The target is bS6, a protein of the bacterial small ribosomal subunit, here from the Terrabacteria group.

Target sequence: MTKYEILYIIRPNIEEEAKKALVERFDSILTDNGAANLESKDWETRKLAYEIQDFREGIYHIVTLEAATDSEALSEFDRLAKINGDILRHMITKVEA

The site is a face of beta strands with neighbouring loops, offering nonpolar and aromatic side chains alongside charged ones. The binder, a 66-residue miniprotein, meets it with two helices.

Starting binder: SEELYRIAKRMVESVKEEVRGGKLSKEELFDEFEIVADLAKALGGELDEEFKRAFREAMELIERYQ

The predicted pose of the binder on its target:
């Protein structure tokens, strides 16, 4: 089991209920496909955009998880995030043990 | 926060690995690099030398990427 961090940026004008459903759906994609020890946290950058020059607007969501290196969790997340119109960008990072 | 800064450092290293892997387009690599830059600026404060070096290396690798 290897630890991973996923950052994804959600469009800033999404309605709160739609954002909640999106996050829950992508958390479920991960756990349904073998991810364990999932921690899912908001870091909402919209509130900070007025204080930080050059910062791009978006809702930053961070997930930490554990999965086998050949797990379908990461590939399925990547596939579905790429076609989701509410996710602007995502990045999966392996955490060194 | 310090945890988000550690995440930003890991993301810089991941960008460098992705350049070496050759699977992403140059545009996709710049998009990831911009995410790292925005996150680092949002965290504020002074960047340490380790981060600055890694950030510069990642940018140079992307610029030379075919």
């Amino acid at each position: 089991m290897t630890k991973y961090e996923i950052l994804y940026i959600i469009r800033p004008n999404i309605e709160e209920e739609a954002k909640k459903a999106l996050v829950e759906r992508f958390d479920s994609i991960l756990t349904d496909n073998g991810a364990a020890n999932l921690e899912s946290k908001d870091w909402e950058t919209r509130k900070l955009a007025y204080e930080i020059q050059d910062f791009r607007e978006g809702i930053y969501h961070i997930v930490t998880l554990e999965a086998a290196t050949d797990s379908e969790a990461l590939s399925e997340f990547d596939r579905l995030a790429k076609i989701n119109g509410d996710i602007l960008r995502h990045m999966i990072t392996k955490v060194e043990a | 926060s310090e945890e988000l800064y550690r995440i930003a450092k890991r993301m810089v290293e991941s960008v460098k690995e992705e350049v070496r892997g050759g699977k992403l387009s140059k545009e996709e690599l710049f998009d990831e690099f911009e995410i790292v830059a925005d996150l680092a600026k949002a965290l504020g404060g002074e960047l340490d030398e380790e981060f600055k070096r890694a950030f510069r290396e990642a940018m140079e690798l992307i610029e030379r990427y075919q």

Every structure and binding effect described here is computed, not measured. Each candidate is compared with its parent, the best design so far. Residues belong to the binder unless labelled as the target's.

## Candidate 1

Is binding to the target preserved in the V15I, D31Q variant?

Prediction: Yes, essentially preserved, and the parent stays. In helix 1, the larger I15 rests against target M91, which valine only grazed. In helix 2, position 31 skims target R89 as either residue. The added contact brings no net benefit in this pairing.

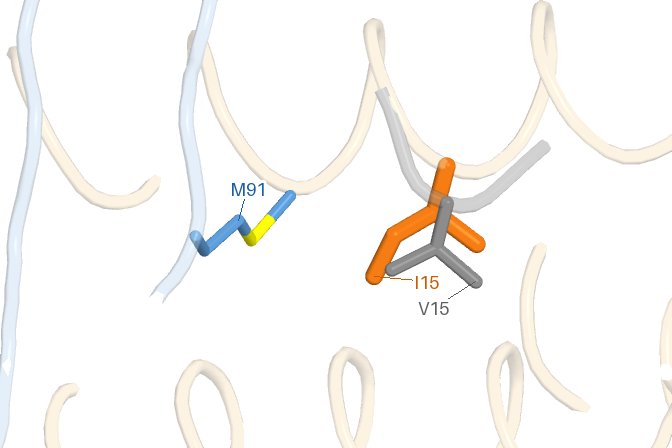
V15I beside target M91, with the old side chain gray, the new one orange and target residues blue. In every panel, a dashed line is a polar contact in that particular model; some don't hold up in repeat predictions, and the text doesn't count them.

## Candidate 2

What do S14T and D38N do to affinity for the target?

Prediction: They raise it, and this becomes the parent. In helix 2, D38 lay against target R56. N38 instead meets target L48 and A49 and hydrogen-bonds to the backbone of target A49 and Y50, plausibly because an amide can donate hydrogen bonds where a carboxylate cannot. In helix 1, T14 adds a methyl group and settles on target M91, which serine hardly reached. D31 also gains a salt bridge to target R89. Either mutation or both may be responsible.

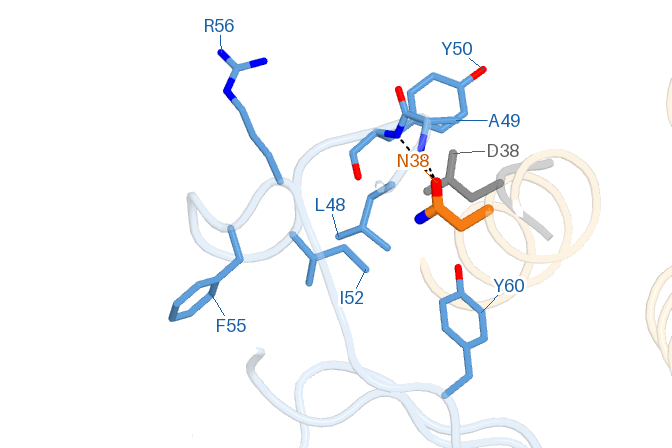
D38N among target L48, A49, Y50, R56 and Y60.

## Candidate 3

Compare the E32Q, A37V variant with the parent: which binds more tightly?

Prediction: The parent does. Its helix 2 sets E32 against target M91 and A37 against target Y50, whereas the variant cannot be placed reliably. Branched valine may crowd the tyrosine, or the lost charge may matter.

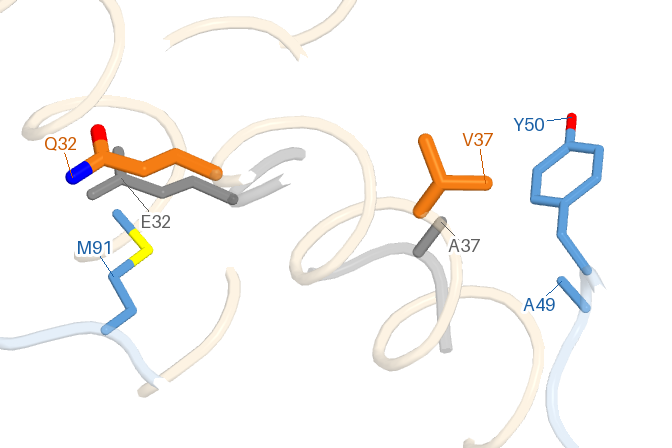
A37V and E32Q near target A49, Y50 and M91.

## Candidate 4

For binding, is the L4M, K41A variant an upgrade or a downgrade?

Prediction: An upgrade, and the new parent. In helix 1, M4 keeps leucine's contact with target W43 and also reaches target R46, while I7 gains contact with that tryptophan. In helix 2, shortening K41 to alanine nearly removes its contact with target A49. Flexible methionine may fit the loop better, though the two effects cannot be separated.

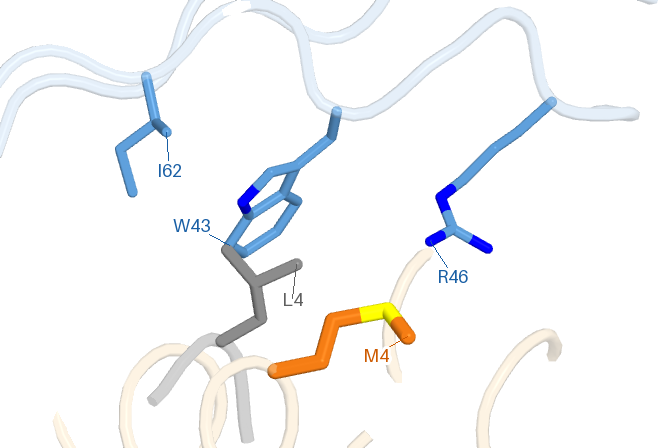
L4M near target W43, R46 and I62.

## Candidate 5

Is the E3F, D31Q variant a gain or a loss for binding?

Prediction: Seemingly a large loss, with no dependable binding arrangement. The parent's E3, in helix 1, forms a salt bridge with target K41, and D31 forms one with target R89. Neutral replacements can make neither. D31Q was tolerated in candidate 1, but that parent lacked the second bridge.

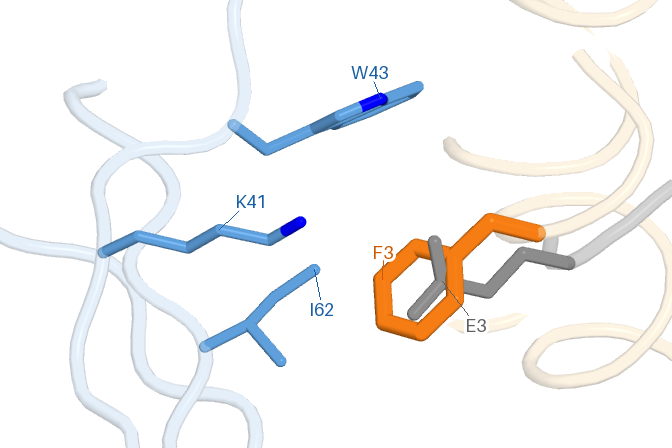
E3F near target K41, W43 and I62.

## Candidate 6

Does the M11H, N38K variant gain or lose affinity?

Prediction: It loses a great deal, and its placement is uncertain. M11, in helix 1, covers target L7 and M91, a greasy patch that probably suits polar histidine poorly. Lysine is long and charged, and unlikely to reproduce N38's hydrogen bonds to the target backbone.

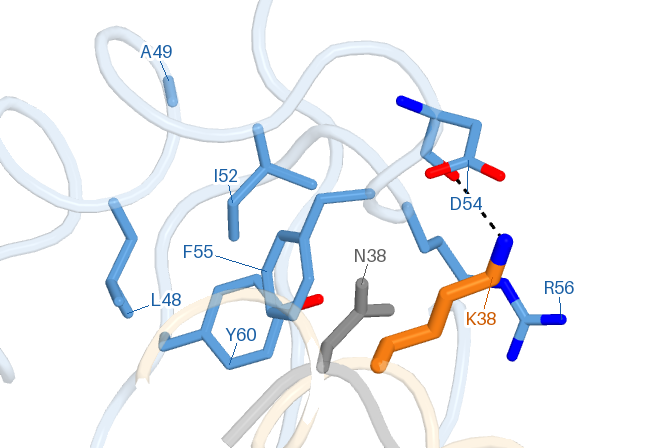
N38K near target L48, A49, R56 and Y60.

## Candidate 7

Is binding preserved with L39T and A42R?

Prediction: No, it is sharply reduced, and no convincing complex emerges. In the parent's helix 2, L39 leans on target Y60 and A42 brushes target R46. Threonine offers less nonpolar surface, and arginine may bring bulk and positive charge too near the target's own arginine.

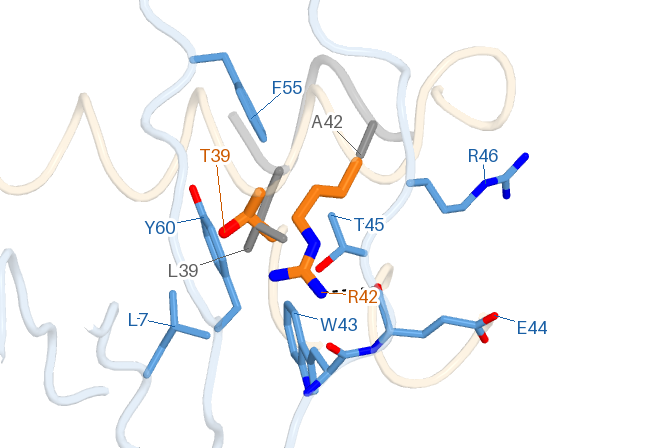
A42R and L39T near target W43, R46 and Y60.

## Candidate 8

What do R10I and I35W do to affinity?

Prediction: They lower it greatly, leaving the binder's position unresolved. R10, in helix 1, makes a salt bridge with target E5 that isoleucine cannot. I35, in helix 2, nestles among target I9, R89, H90 and M91, where tryptophan may be too bulky.

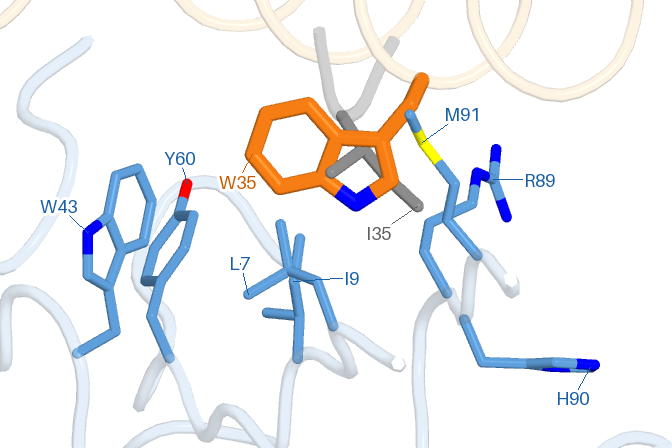
I35W among target I9, R89, H90 and M91.

## Candidate 9

Which binds more tightly, the E3K, E18V variant or the parent?

Prediction: The parent. K3 replaces the salt bridge to target K41 with two nearby positive charges, a likely source of repulsion. In helix 1, V18 loses glutamate's faint contact with target M91. The contact of I7 with target W43 and the salt bridge from E28 to target K82 also disappear.

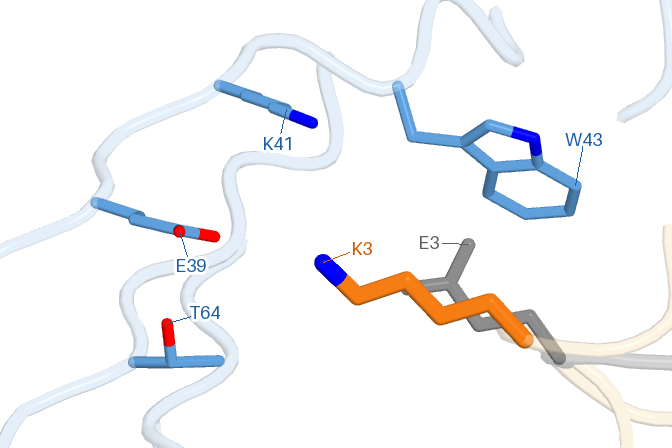
E3K near target K41 and W43.

## Candidate 10

Is the R10H, E32V variant an upgrade or a downgrade for binding?

Prediction: A steep downgrade, without a trustworthy pose. Histidine is shorter than arginine and mostly neutral, so it probably cannot maintain R10's bridge to target E5 or its contact with target V95. Valine also replaces the glutamate lying on target M91.

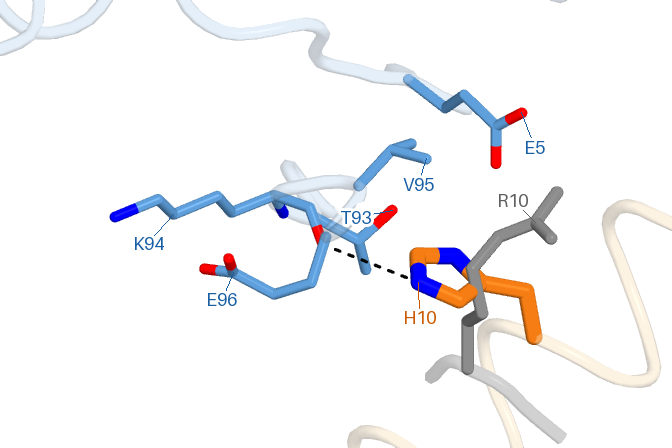
R10H near target E5, T93 and V95.

## Candidate 11

Do E18K and V36L amount to a gain or a loss for binding?

Prediction: Seemingly a heavy loss. E18 and helix 2's V36 only graze target M91. Afterwards, K18 skims target M91 and I92, and L36 has no consistent target contact. Such marginal contacts hardly explain the drop, although E3 and I7 also slip off target W43.

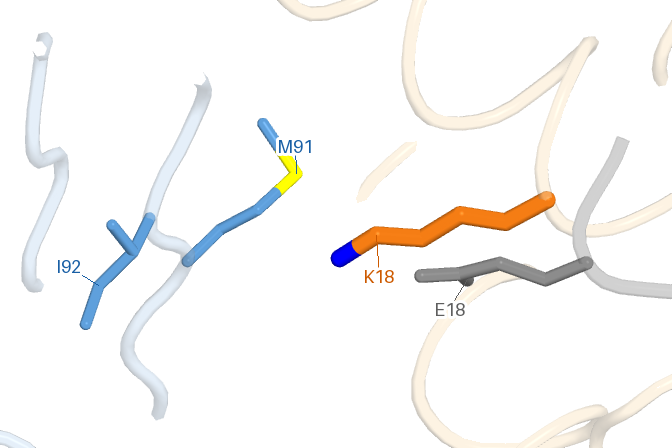
E18K near target M91 and I92, with the old binder laid onto the new pose.

## Candidate 12

Does the E32M, I35M variant gain or lose affinity?

Prediction: It loses affinity. M32 still meets target M91, and M35 keeps isoleucine's partners while adding target L7. However, E3 and I7 lose contact with target W43, and M4 leaves target R46 for target I62. Extra contact at helix 2 may come at the expense of helix 1's fit.

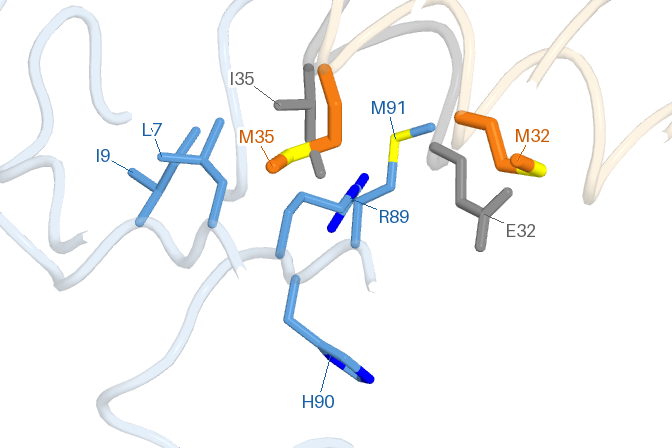
I35M and E32M near target L7, I9, R89 and M91.

## Candidate 13

Is binding preserved with I7Y and N38L?

Prediction: No, it falls steeply, and the binder finds no clear placement. I7, in helix 1, fits against target W43 and I62, where tyrosine may lack room. Leucine resembles N38 in size, but its side chain cannot hydrogen-bond to the target backbone.

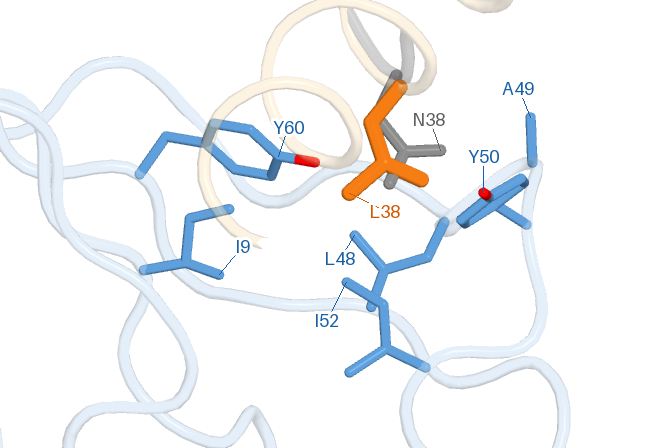
N38L near target L48, A49 and Y50.

## Candidate 14

What do I7Y and E32A do to affinity?

Prediction: They lower it markedly, with the pose in doubt. Alanine removes most of the side chain that lay on target M91. Tyrosine at position 7 has now fared badly with two different partners, which suggests crowding near target W43 without proving it.

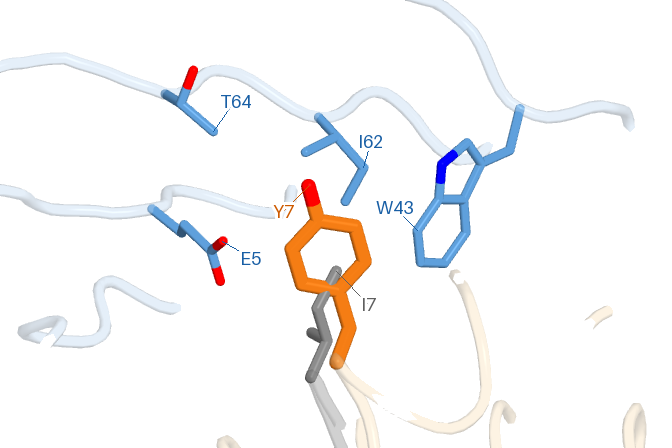
I7Y near target E5, W43 and I62.

## Candidate 15

Which binds more tightly, the E18I, N38Y variant or the parent?

Prediction: The parent, by a wide margin, and the variant has no well-defined pose. E18 contributed little direct contact, whereas N38 gripped the backbone of target A49 and Y50. Tyrosine, like lysine and leucine, probably cannot copy that compact amide's geometry.

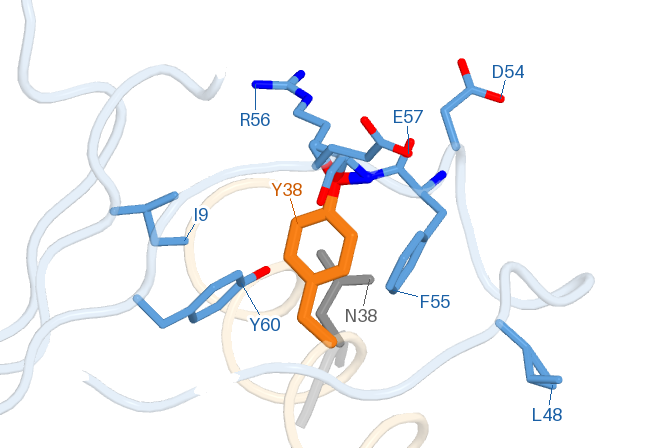
N38Y near target L48, F55, R56 and Y60.

## Candidate 16

For binding, is the I7V, V15I variant an upgrade or a downgrade?

Prediction: A large upgrade, and the new parent. V7 keeps contact with target W43 but releases target I62, while I15 firms up a faint contact with target M91. E3 gains a hydrogen bond to target W43, M4 shifts from target R46 to T45, and L39 reaches target L7, though I35 leaves target M91. A smaller residue 7 may let the helices seat better. V15I brought no net gain in candidate 1, but its partner and parent differed, so credit remains unassigned.

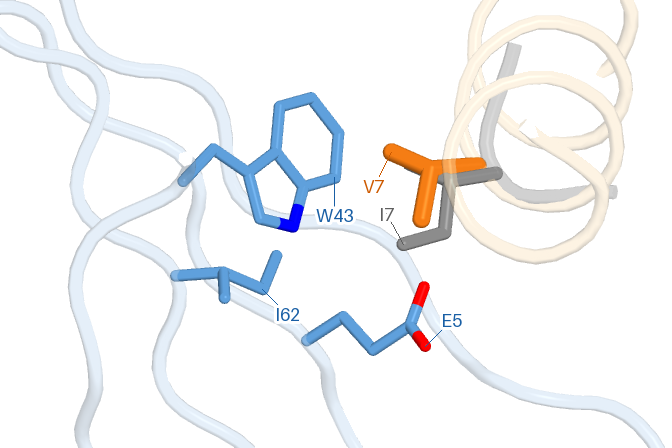
I7V near target E5, W43 and I62.

## Candidate 17

Are E32I and A41G a gain or a loss for binding?

Prediction: Seemingly a major loss. I32 still lies on target M91, and G41, like alanine, scarcely reaches target A49. T14 loses target T93, but other contacts appear, so the interface explains little. Glycine may destabilize helix 2, and losing the glutamate may also cost something.

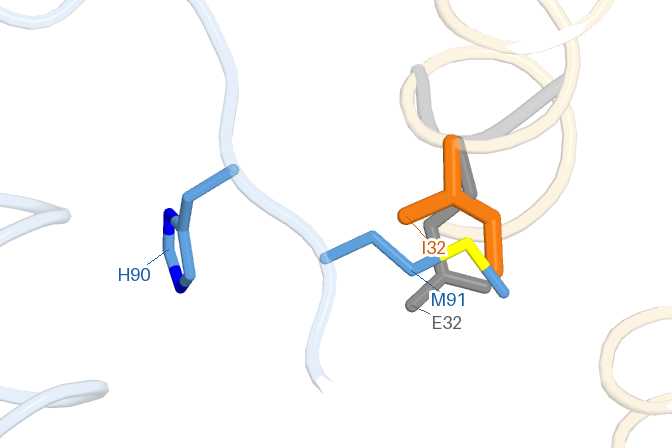
E32I near target H90 and M91.

## The resulting design

Candidate 16 is the best overall, carrying L4M, I7V, S14T, V15I, D38N and K41A. It is predicted to bind far better than the starting design, with a confidently modelled interface.

Final binder: SEEMYRVAKRMVETIKEEVRGGKLSKEELFDEFEIVANLAAALGGELDEEFKRAFREAMELIERYQ

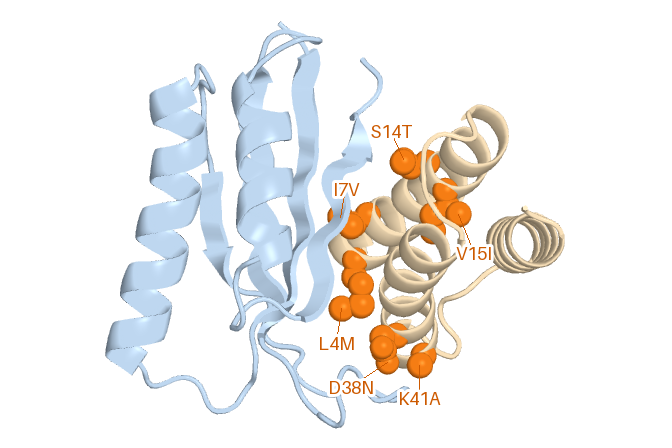
The final complex, with the target pale blue, the binder pale orange and side chains that differ from the start as orange spheres.

## What this target wants

The predictions favor well-fitted nonpolar side chains on two patches. Flexible M4, small V7 and L39 surround target W43. M11, T14 and I15 cover target M91, with I35 nearby against target I9 and H90. At position 38 they favor asparagine, whose amide bonds to the backbone of target A49 and Y50.

They also favor complementary charges around these patches: E3 for target K41, R10 for target E5, E28 for target K82, and D31 and E34 for target R89. E32 seems worth keeping, since every candidate replacing it fares worse, though its contacts do not show why.

The predictions argue against large aromatics at 7, 35 and 38, removing or reversing the paired charges, polar replacements at 11 and 39, larger residues at 37 and 42, and glycine at 41. Because all mutations come in pairs, each single-position preference remains an inference.